The target is a phosphate ABC transporter substrate-binding protein from Pseudomonadota.

Target sequence: MPVRRLLLLCLISWLLVQPAAEVRAELVVVVNARCGVAAMTRNEVVNLFFGRTRQFFNGVEAQPVDMLDSHPDRARFYNALLGKDLSEINAYWSRQVFSGRMQPPTKLGSPEEVLKWVVSHPGGIGFVELSKADARVRVVYELAP

Starting antibody Fv, numbered sequentially along each chain: VH: QVQLVQSGAEVKKPGSSVKVSCKASGGTLSKLRISWVRQAPGQGLEWMGWIKVISGSTNYAQKFQGRVIITADESSNTAYMELNSLKSEDTAVYYCAKIHIYLGDDPDDPLFPYLDIWGQGTMVTVSS VL: DIVLTQTPLSLPVSLGDQASISCRSSQSLLDSGGGNVLHWYLQKPGQSPKLLIYKISNRASGVPDRFSGSGSGTDFTLKISRVEAEDLGVYFCSQTDDDDITTFGAGTKLELK

A model of the two together, with the target as the first chain:
Amino acid sequence: MPVRRLLLLCLISWLLVQPAAEVRAELVVVVNARCGVAAMTRNEVVNLFFGRTRQFFNGVEAQPVDMLDSHPDRARFYNALLGKDLSEINAYWSRQVFSGRMQPPTKLGSPEEVLKWVVSHPGGIGFVELSKADARVRVVYELAP
Amino acid sequence: QVQLVQSGAEVKKPGSSVKVSCKASGGTLSKLRISWVRQAPGQGLEWMGWIKVISGSTNYAQKFQGRVIITADESSNTAYMELNSLKSEDTAVYYCAKIHIYLGDDPDDPLFPYLDIWGQGTMVTVSS
Amino acid sequence: DIVLTQTPLSLPVSLGDQASISCRSSQSLLDSGGGNVLHWYLQKPGQSPKLLIYKISNRASGVPDRFSGSGSGTDFTLKISRVEAEDLGVYFCSQTDDDDITTFGAGTKLELK
Repeated sequence: MPVRRLLLLCLISWLLVQPAAEVRAELVVVVNARCGVAAMTRNEVVNLFFGRTRQFFNGVEAQPVDMLDSHPDRARFYNALLGKDLSEINAYWSRQVFSGRMQPPTKLGSPEEVLKWVVSHPGGIGFVELSKADARVRVVYELAP
Repeated sequence: QVQLVQSGAEVKKPGSSVKVSCKASGGTLSKLRISWVRQAPGQGLEWMGWIKVISGSTNYAQKFQGRVIITADESSNTAYMELNSLKSEDTAVYYCAKIHIYLGDDPDDPLFPYLDIWGQGTMVTVSS
Repeated sequence: DIVLTQTPLSLPVSLGDQASISCRSSQSLLDSGGGNVLHWYLQKPGQSPKLLIYKISNRASGVPDRFSGSGSGTDFTLKISRVEAEDLGVYFCSQTDDDDITTFGAGTKLELK
């Protein structure tokens, strides 16, 4: 086989073996793997993150965590969850704080901090990109990409 | 307040496609979730699908899966619904509508979605 | 999948009559996680639908108090205490679920006798 034809066949094989584009799930809601919750609805997720309920459906006390405003996952999460921007989210919390009703969740700076927090708290719940979730947490809600 | 303005009426032949536009005015499309609903003459309302504009994520009713494509163009502030392989049964007025998710401050208020703002509708007639 | 069954499909009235429209859900809306509640839309002749009643009994902005909604579980009712000419059109019950999937009843045409 001439070297030119062999090189052409190698190039064709390379073009035909394209890696499939990785499907990226945008964000997922994760809980402590031991909390006994396998899945959540959008409304259950919203109610916990907005302090409207304090417990998972199974009665375990929930301990939600948020992201810093500077981390792009925060804006993506609330837009994907509710179609709301951060100014609307921050206004909601300002009204809750002003009325003395409740305080917003603790904000963390990275997905690694969120995962550590969720793992260390029995009712821990946070959000990370699907690619960063591992066996220490359980995915209970997927936000579409 | 956002308004949704749709493209004009269209007449199509069976087997062709139609692409209806839905332009947001008085607000930014990129924050919106847009639902598409149709109404055959003298009949009720039928949900076709939705798009979350910021991500391009879609969900289609089973009846339209494989024939409908819902898209958005943030630069033109416009959402689109394309329906392929048209049949005479597809003759209808096609509406876009904004999905609003009500979240009240009172924890005792339920959290719920509904269609709060509707476009004016686009008549699509499919005839040989 | 939730099915909404409206009755009647046509409701002829005289102006000033009381009107009543029923909507029945194939599943309880009280038990669907708080997000599946019933709404009513009015479509006047030649117009797009507009929200009339949200969350069973709450009137949308600008809706007169002659409109009232009630019900729970699977059975819901829209009442008009005194029908006016501007109330004529097609009334749809509807719900949108946690996945933003929207279901409509078949509609009730309120029309003059």

All structures here are computed, and each mutation's effect is inferred from the predicted interface rather than measured.

## Heavy-chain position 33

Histidine in place of heavy-chain Arg33, in CDR-H1, seems to enhance predicted affinity. The arginine hydrogen-bonds to the target backbone at Asn79, Ala80 and Leu81 and lies against Leu82, but brings its positive charge close to target Arg42. Histidine keeps the Asn79 bond and rests on Gly83, while light-chain Asp98 gains a salt bridge to Arg42. A ring that fits here without repelling Arg42 plausibly explains the gain. This candidate becomes the parent sequence.

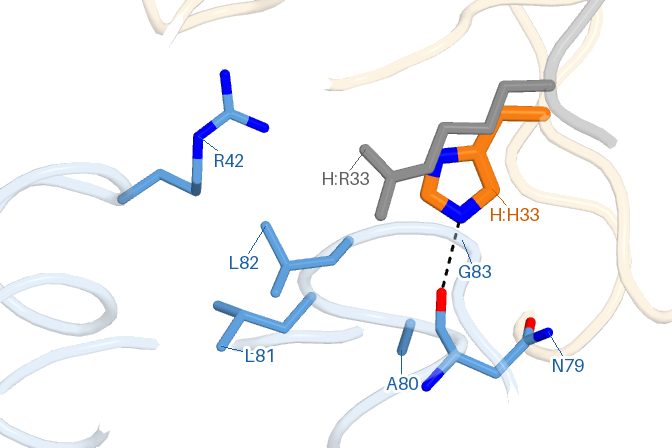
Heavy-chain Arg33 to histidine near target Arg42 and Asn79 through Gly83, with the old side chain gray, the new one orange and target residues blue. The close-ups each come from a single predicted structure, whose polar contacts are dashed; the text follows the consensus of the predictions, so the two can differ.

## Heavy-chain position 52

Isoleucine in place of heavy-chain Lys52, in CDR-H2, is predicted to leave binding essentially unchanged. The lysine only grazes target Ala80 and Tyr141, whereas isoleucine packs against Ala80. Light-chain Asp98 meanwhile loses its salt bridge to target Arg42 and its bonds to the nearby target backbone, so the changes may offset each other. Lys52 stays.

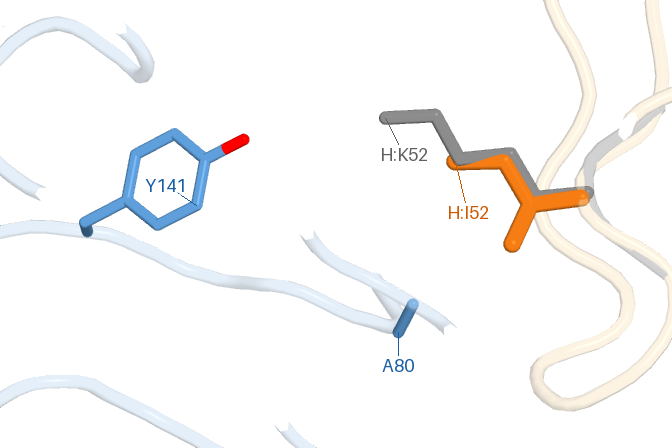
Heavy-chain Lys52 to isoleucine, with target Ala80 and Tyr141.

## Heavy-chain position 33 again

Asparagine in place of heavy-chain His33 leaves the modelled hold on the target far looser than the parent sequence's. The hydrogen bond to target Asn79 and the packing on Gly83 fade to glancing contacts. Light-chain Asp98 also loses bonds, but the previous candidate tolerates those same losses. Since asparagine is uncharged, avoiding repulsion is apparently not enough, and histidine's reach and flat ring probably matter. His33 stays.

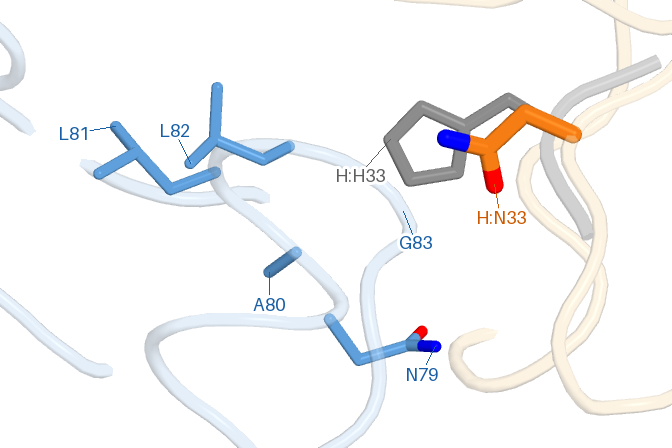
Heavy-chain His33 to asparagine, with target Asn79 through Gly83.

## Heavy-chain position 54

With phenylalanine in place of heavy-chain Ile54, in CDR-H2, the predicted association seems to hold. Isoleucine lies against target Asn79, and the larger ring reaches Arg76 as well. This helical surface appears to accept extra bulk here without rewarding it, and the mutation is not kept.

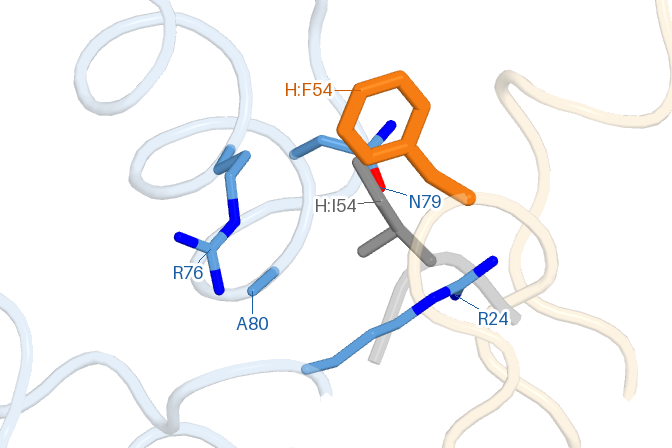
Heavy-chain Ile54 to phenylalanine, with target Arg24, Arg76, Asn79 and Ala80.

## Heavy-chain position 105

The next candidate has threonine in place of heavy-chain Asp105, in CDR-H3, and its computed binding is far weaker than the parent sequence's. Aspartate packs against target Arg95 and forms a salt bridge with it, while its backbone bonds to Arg101. Threonine gives all this up for packing on target Tyr92, and light-chain Asp98 loosens from target Asn43. A neutral side chain cannot balance the arginine's charge, which is the likely cost. Asp105 stays.

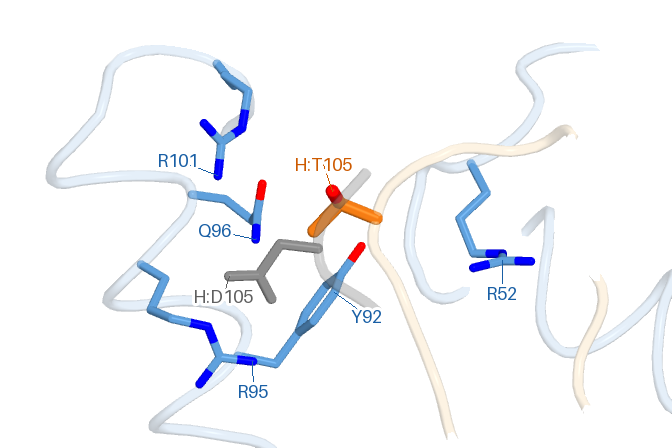
Heavy-chain Asp105 to threonine, with target Arg52, Tyr92, Arg95, Gln96 and Arg101.

## Heavy-chain position 100

Tyrosine in place of heavy-chain His100, in CDR-H3, seems to raise predicted affinity. Both residues merely brush target Lys84, so the contacts do not explain the improvement. Tyr100 is carried into the parent sequence.

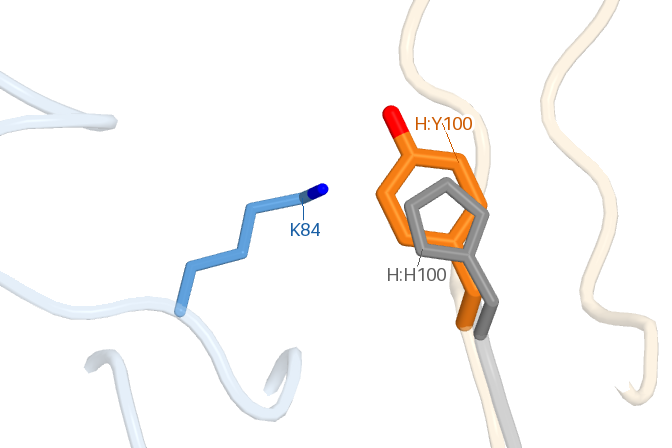
Heavy-chain His100 to tyrosine, with target Lys84.

## Heavy-chain position 101

Tyrosine in place of heavy-chain Ile101, also in CDR-H3, is predicted to weaken binding. Isoleucine sits on target Leu82 and bonds through its backbone to Lys84. Tyrosine keeps both contacts and spreads onto target Arg42 and Gly83, and heavy-chain Lys31 gains a salt bridge to target Asp85. However, heavy-chain Asp105 loses its packing on target Arg95 and its backbone bond to Gln96, and heavy-chain Leu111 shifts toward Arg42. The bulky ring may disturb how the loop sits, so Ile101 stays.

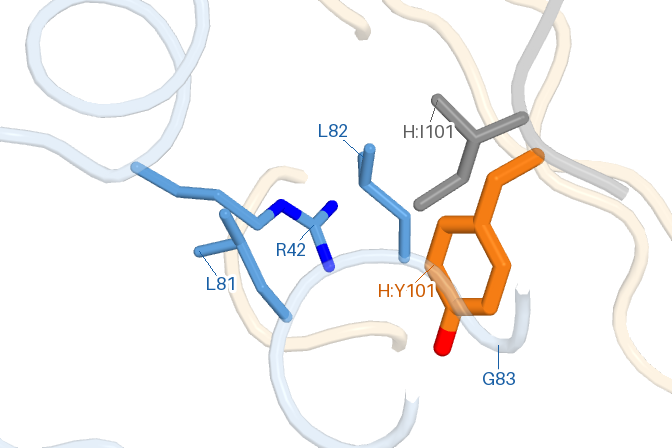
Heavy-chain Ile101 to tyrosine, with target Arg42, Leu81, Leu82 and Gly83.

## Light-chain position 33

Arginine in place of light-chain Gly33, in CDR-L1, leaves the modelled hold on the target about as it was. Glycine hardly reaches target Asn43, while arginine lies against Glu44 and forms a salt bridge with it. Light-chain Gly34 adds a backbone bond to Asn43, and heavy-chain Lys31 pairs with target Asp85. The cost of ordering and desolvating a long charged side chain may cancel these gains. The parent sequence is unchanged.

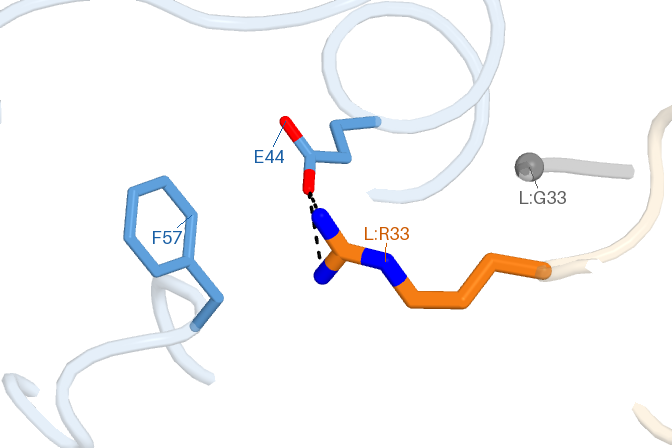
Light-chain Gly33 to arginine, with target Glu44 and Phe57.

## Heavy-chain positions 32 and 110, light-chain position 100

With serine in place of heavy-chain Leu32, histidine in place of heavy-chain Pro110 and tyrosine in place of light-chain Asp100, the predicted association seems to deteriorate sharply. In the parent sequence, Leu32 has no consistent target contact, Pro110 skims target Arg52, and Asp100, in CDR-L3, forms a salt bridge with target Arg42. The candidate cannot be placed reliably on the target, so its contacts are unknown. Losing the salt bridge could matter, as could reshaping CDR-H1 or CDR-H3, but the effects cannot be separated. None of these mutations is kept.

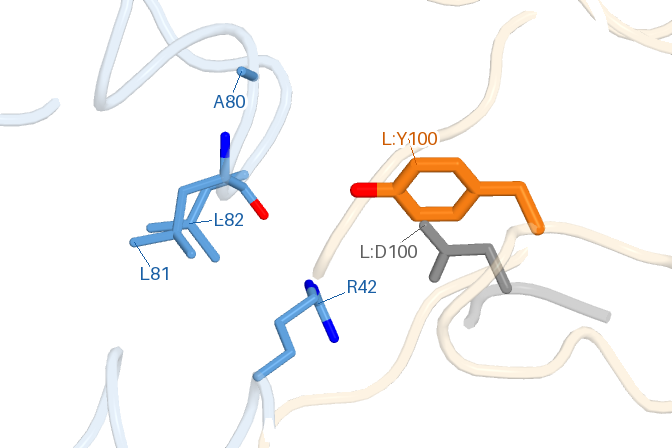
Light-chain Asp100 to tyrosine, with target Arg42, Ala80, Leu81 and Leu82.

## Heavy-chain positions 54 and 55, light-chain position 33

This candidate has valine in place of heavy-chain Ile54, leucine in place of heavy-chain Ser55 and arginine in place of light-chain Gly33, and its computed binding is stronger than the parent sequence's. Valine keeps the packing that isoleucine now makes on target Arg76, Asn79 and Ala80, but loses a backbone bond to Arg24. Where serine scarcely meets target Ala144, leucine covers Arg76, Ala80, Leu143 and Ala144. The arginine pairs with target Glu44 and lies against Phe57.

Since the arginine made little difference alone, broader hydrophobic packing by CDR-H2 is an attractive explanation, though no one mutation can be credited. All three enter the parent sequence.

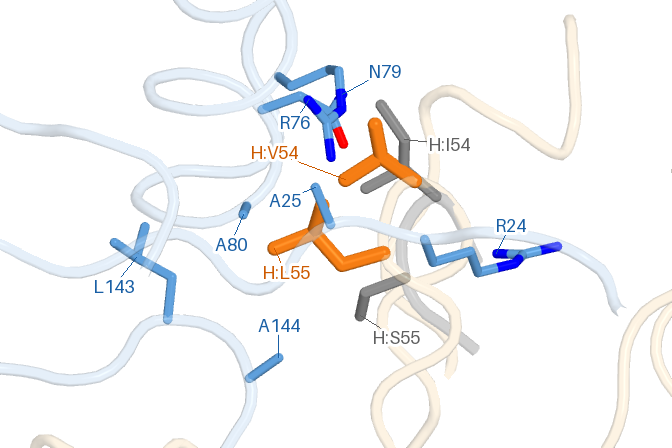
Heavy-chain Ser55 to leucine and Ile54 to valine, with target Arg24, Arg76, Asn79, Ala80, Leu143 and Ala144.

## Heavy-chain position 111

Phenylalanine in place of heavy-chain Leu111, in CDR-H3, seems to leave predicted affinity intact. Either side chain rests on target Asn43 and Val46. Heavy-chain Asp105 gains a backbone bond to target Gln96, but heavy-chain Leu103 comes off Val46. The ring appears to offer no net advantage, and Leu111 stays.

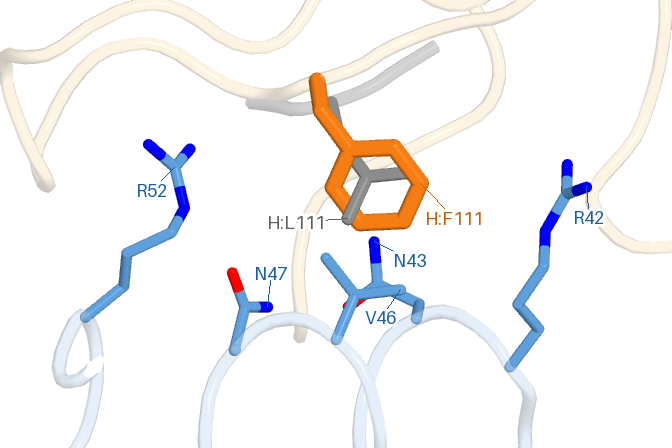
Heavy-chain Leu111 to phenylalanine, with target Arg42, Asn43, Val46, Asn47 and Arg52.

## Heavy-chain position 104

Serine in place of heavy-chain Gly104, in CDR-H3, is predicted to leave binding much the same. This position bonds to target Arg52 through its backbone, which serine does equally well. Neighboring Asp105 loses its backbone bond to target Arg101 at no evident cost. Gly104 stays.

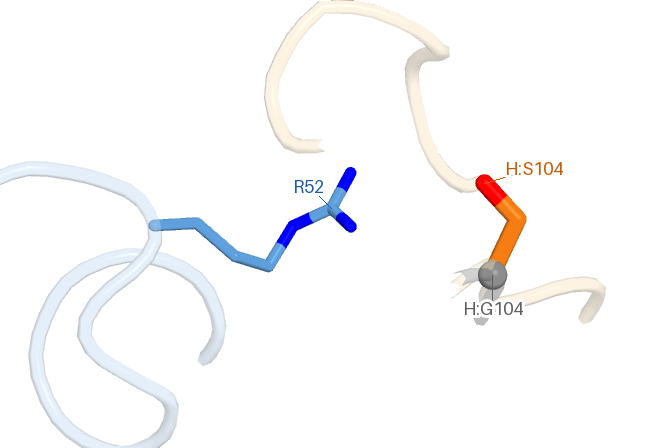
Heavy-chain Gly104 to serine, with target Arg52.

## Heavy-chain position 111 again

Methionine in place of heavy-chain Leu111 leaves the modelled hold about where it was. It covers target Asn43 and Val46 as leucine and phenylalanine do, suggesting that this patch accepts hydrophobic side chains of varied shape. Heavy-chain Asp105 gains the backbone bond to target Gln96, while light-chain Arg33 loses its salt bridge to target Glu44. The mutation is not kept.

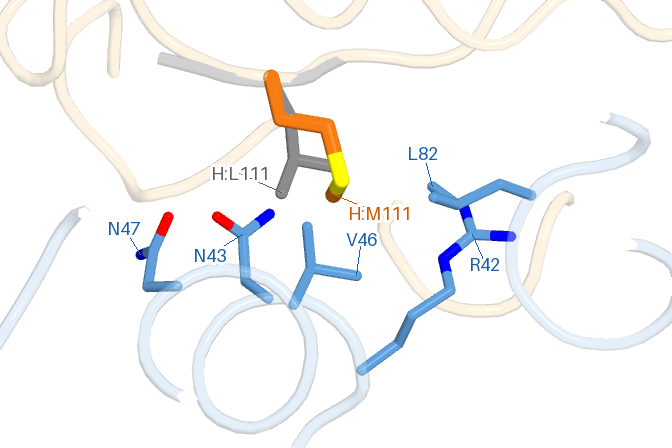
Heavy-chain Leu111 to methionine, with target Arg42, Asn43, Val46, Asn47 and Leu82.

## Heavy-chain position 106

With glutamate in place of heavy-chain Asp106, in CDR-H3, the predicted association seems to hold. The charge and the backbone bond to target Arg52 both survive, which probably makes the extra length harmless. Heavy-chain Asp105 trades its backbone bond to target Arg101 for one to Gln96, and light-chain Arg33 loses its salt bridge to target Glu44. Asp106 stays.

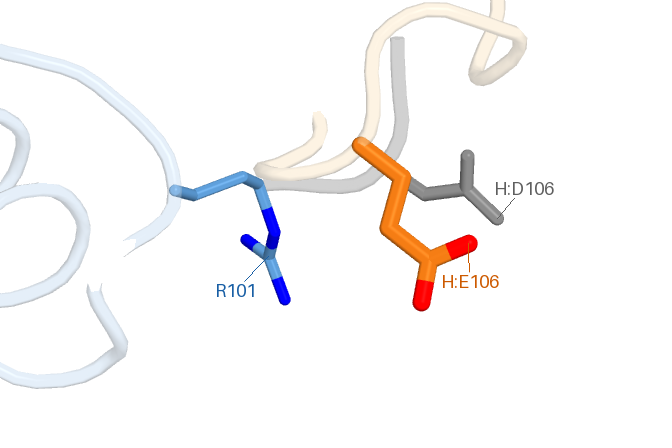
Heavy-chain Asp106 to glutamate, with target Arg101.

## What the target asks of a binder

The best design carries heavy-chain His33, Val54, Leu55 and Tyr100 with light-chain Arg33. Its interface is modelled with confidence, and it is predicted to bind far better than the starting antibody.

Final sequence: VH: QVQLVQSGAEVKKPGSSVKVSCKASGGTLSKLHISWVRQAPGQGLEWMGWIKVVLGSTNYAQKFQGRVIITADESSNTAYMELNSLKSEDTAVYYCAKIYIYLGDDPDDPLFPYLDIWGQGTMVTVSS VL: DIVLTQTPLSLPVSLGDQASISCRSSQSLLDSRGGNVLHWYLQKPGQSPKLLIYKISNRASGVPDRFSGSGSGTDFTLKISRVEAEDLGVYFCSQTDDDDITTFGAGTKLELK

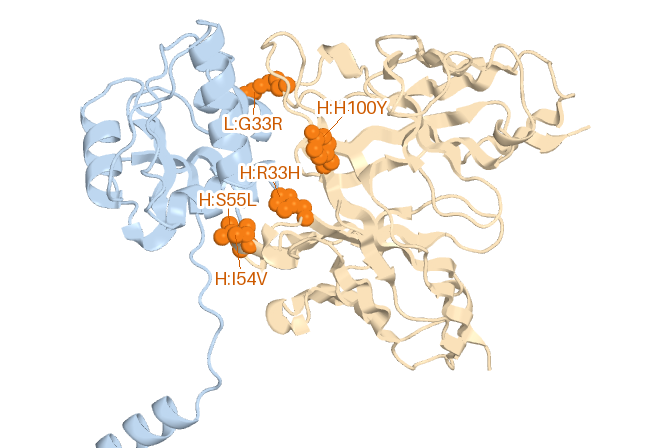
The final complex, with the target pale blue, the binder pale orange and side chains that differ from the start as orange spheres.

The predictions favor acidic side chains facing the target's arginines: heavy-chain Asp105 at Arg95, and light-chain Asp98 and Asp100 at Arg42, with the clearest evidence for Asp105. Target Arg52 is held largely by the CDR-H3 backbone, which tolerates conservative changes at positions 104 and 106.

Against the target stretch from Asn79 to Gly83, they favor histidine at heavy-chain 33 and isoleucine over tyrosine at heavy-chain 101. Hydrophobic residues suit heavy-chain 54 and 55, over target Arg76, Ala80 and Leu143, and heavy-chain 103 and 111, around target Val46. Tyrosine is preferred to histidine at heavy-chain 100 for reasons that remain unclear, while light-chain Arg33 shows no benefit alone.

They argue against neutralizing heavy-chain Asp105, placing arginine or asparagine at heavy-chain 33, and adding bulk merely to touch more of the target.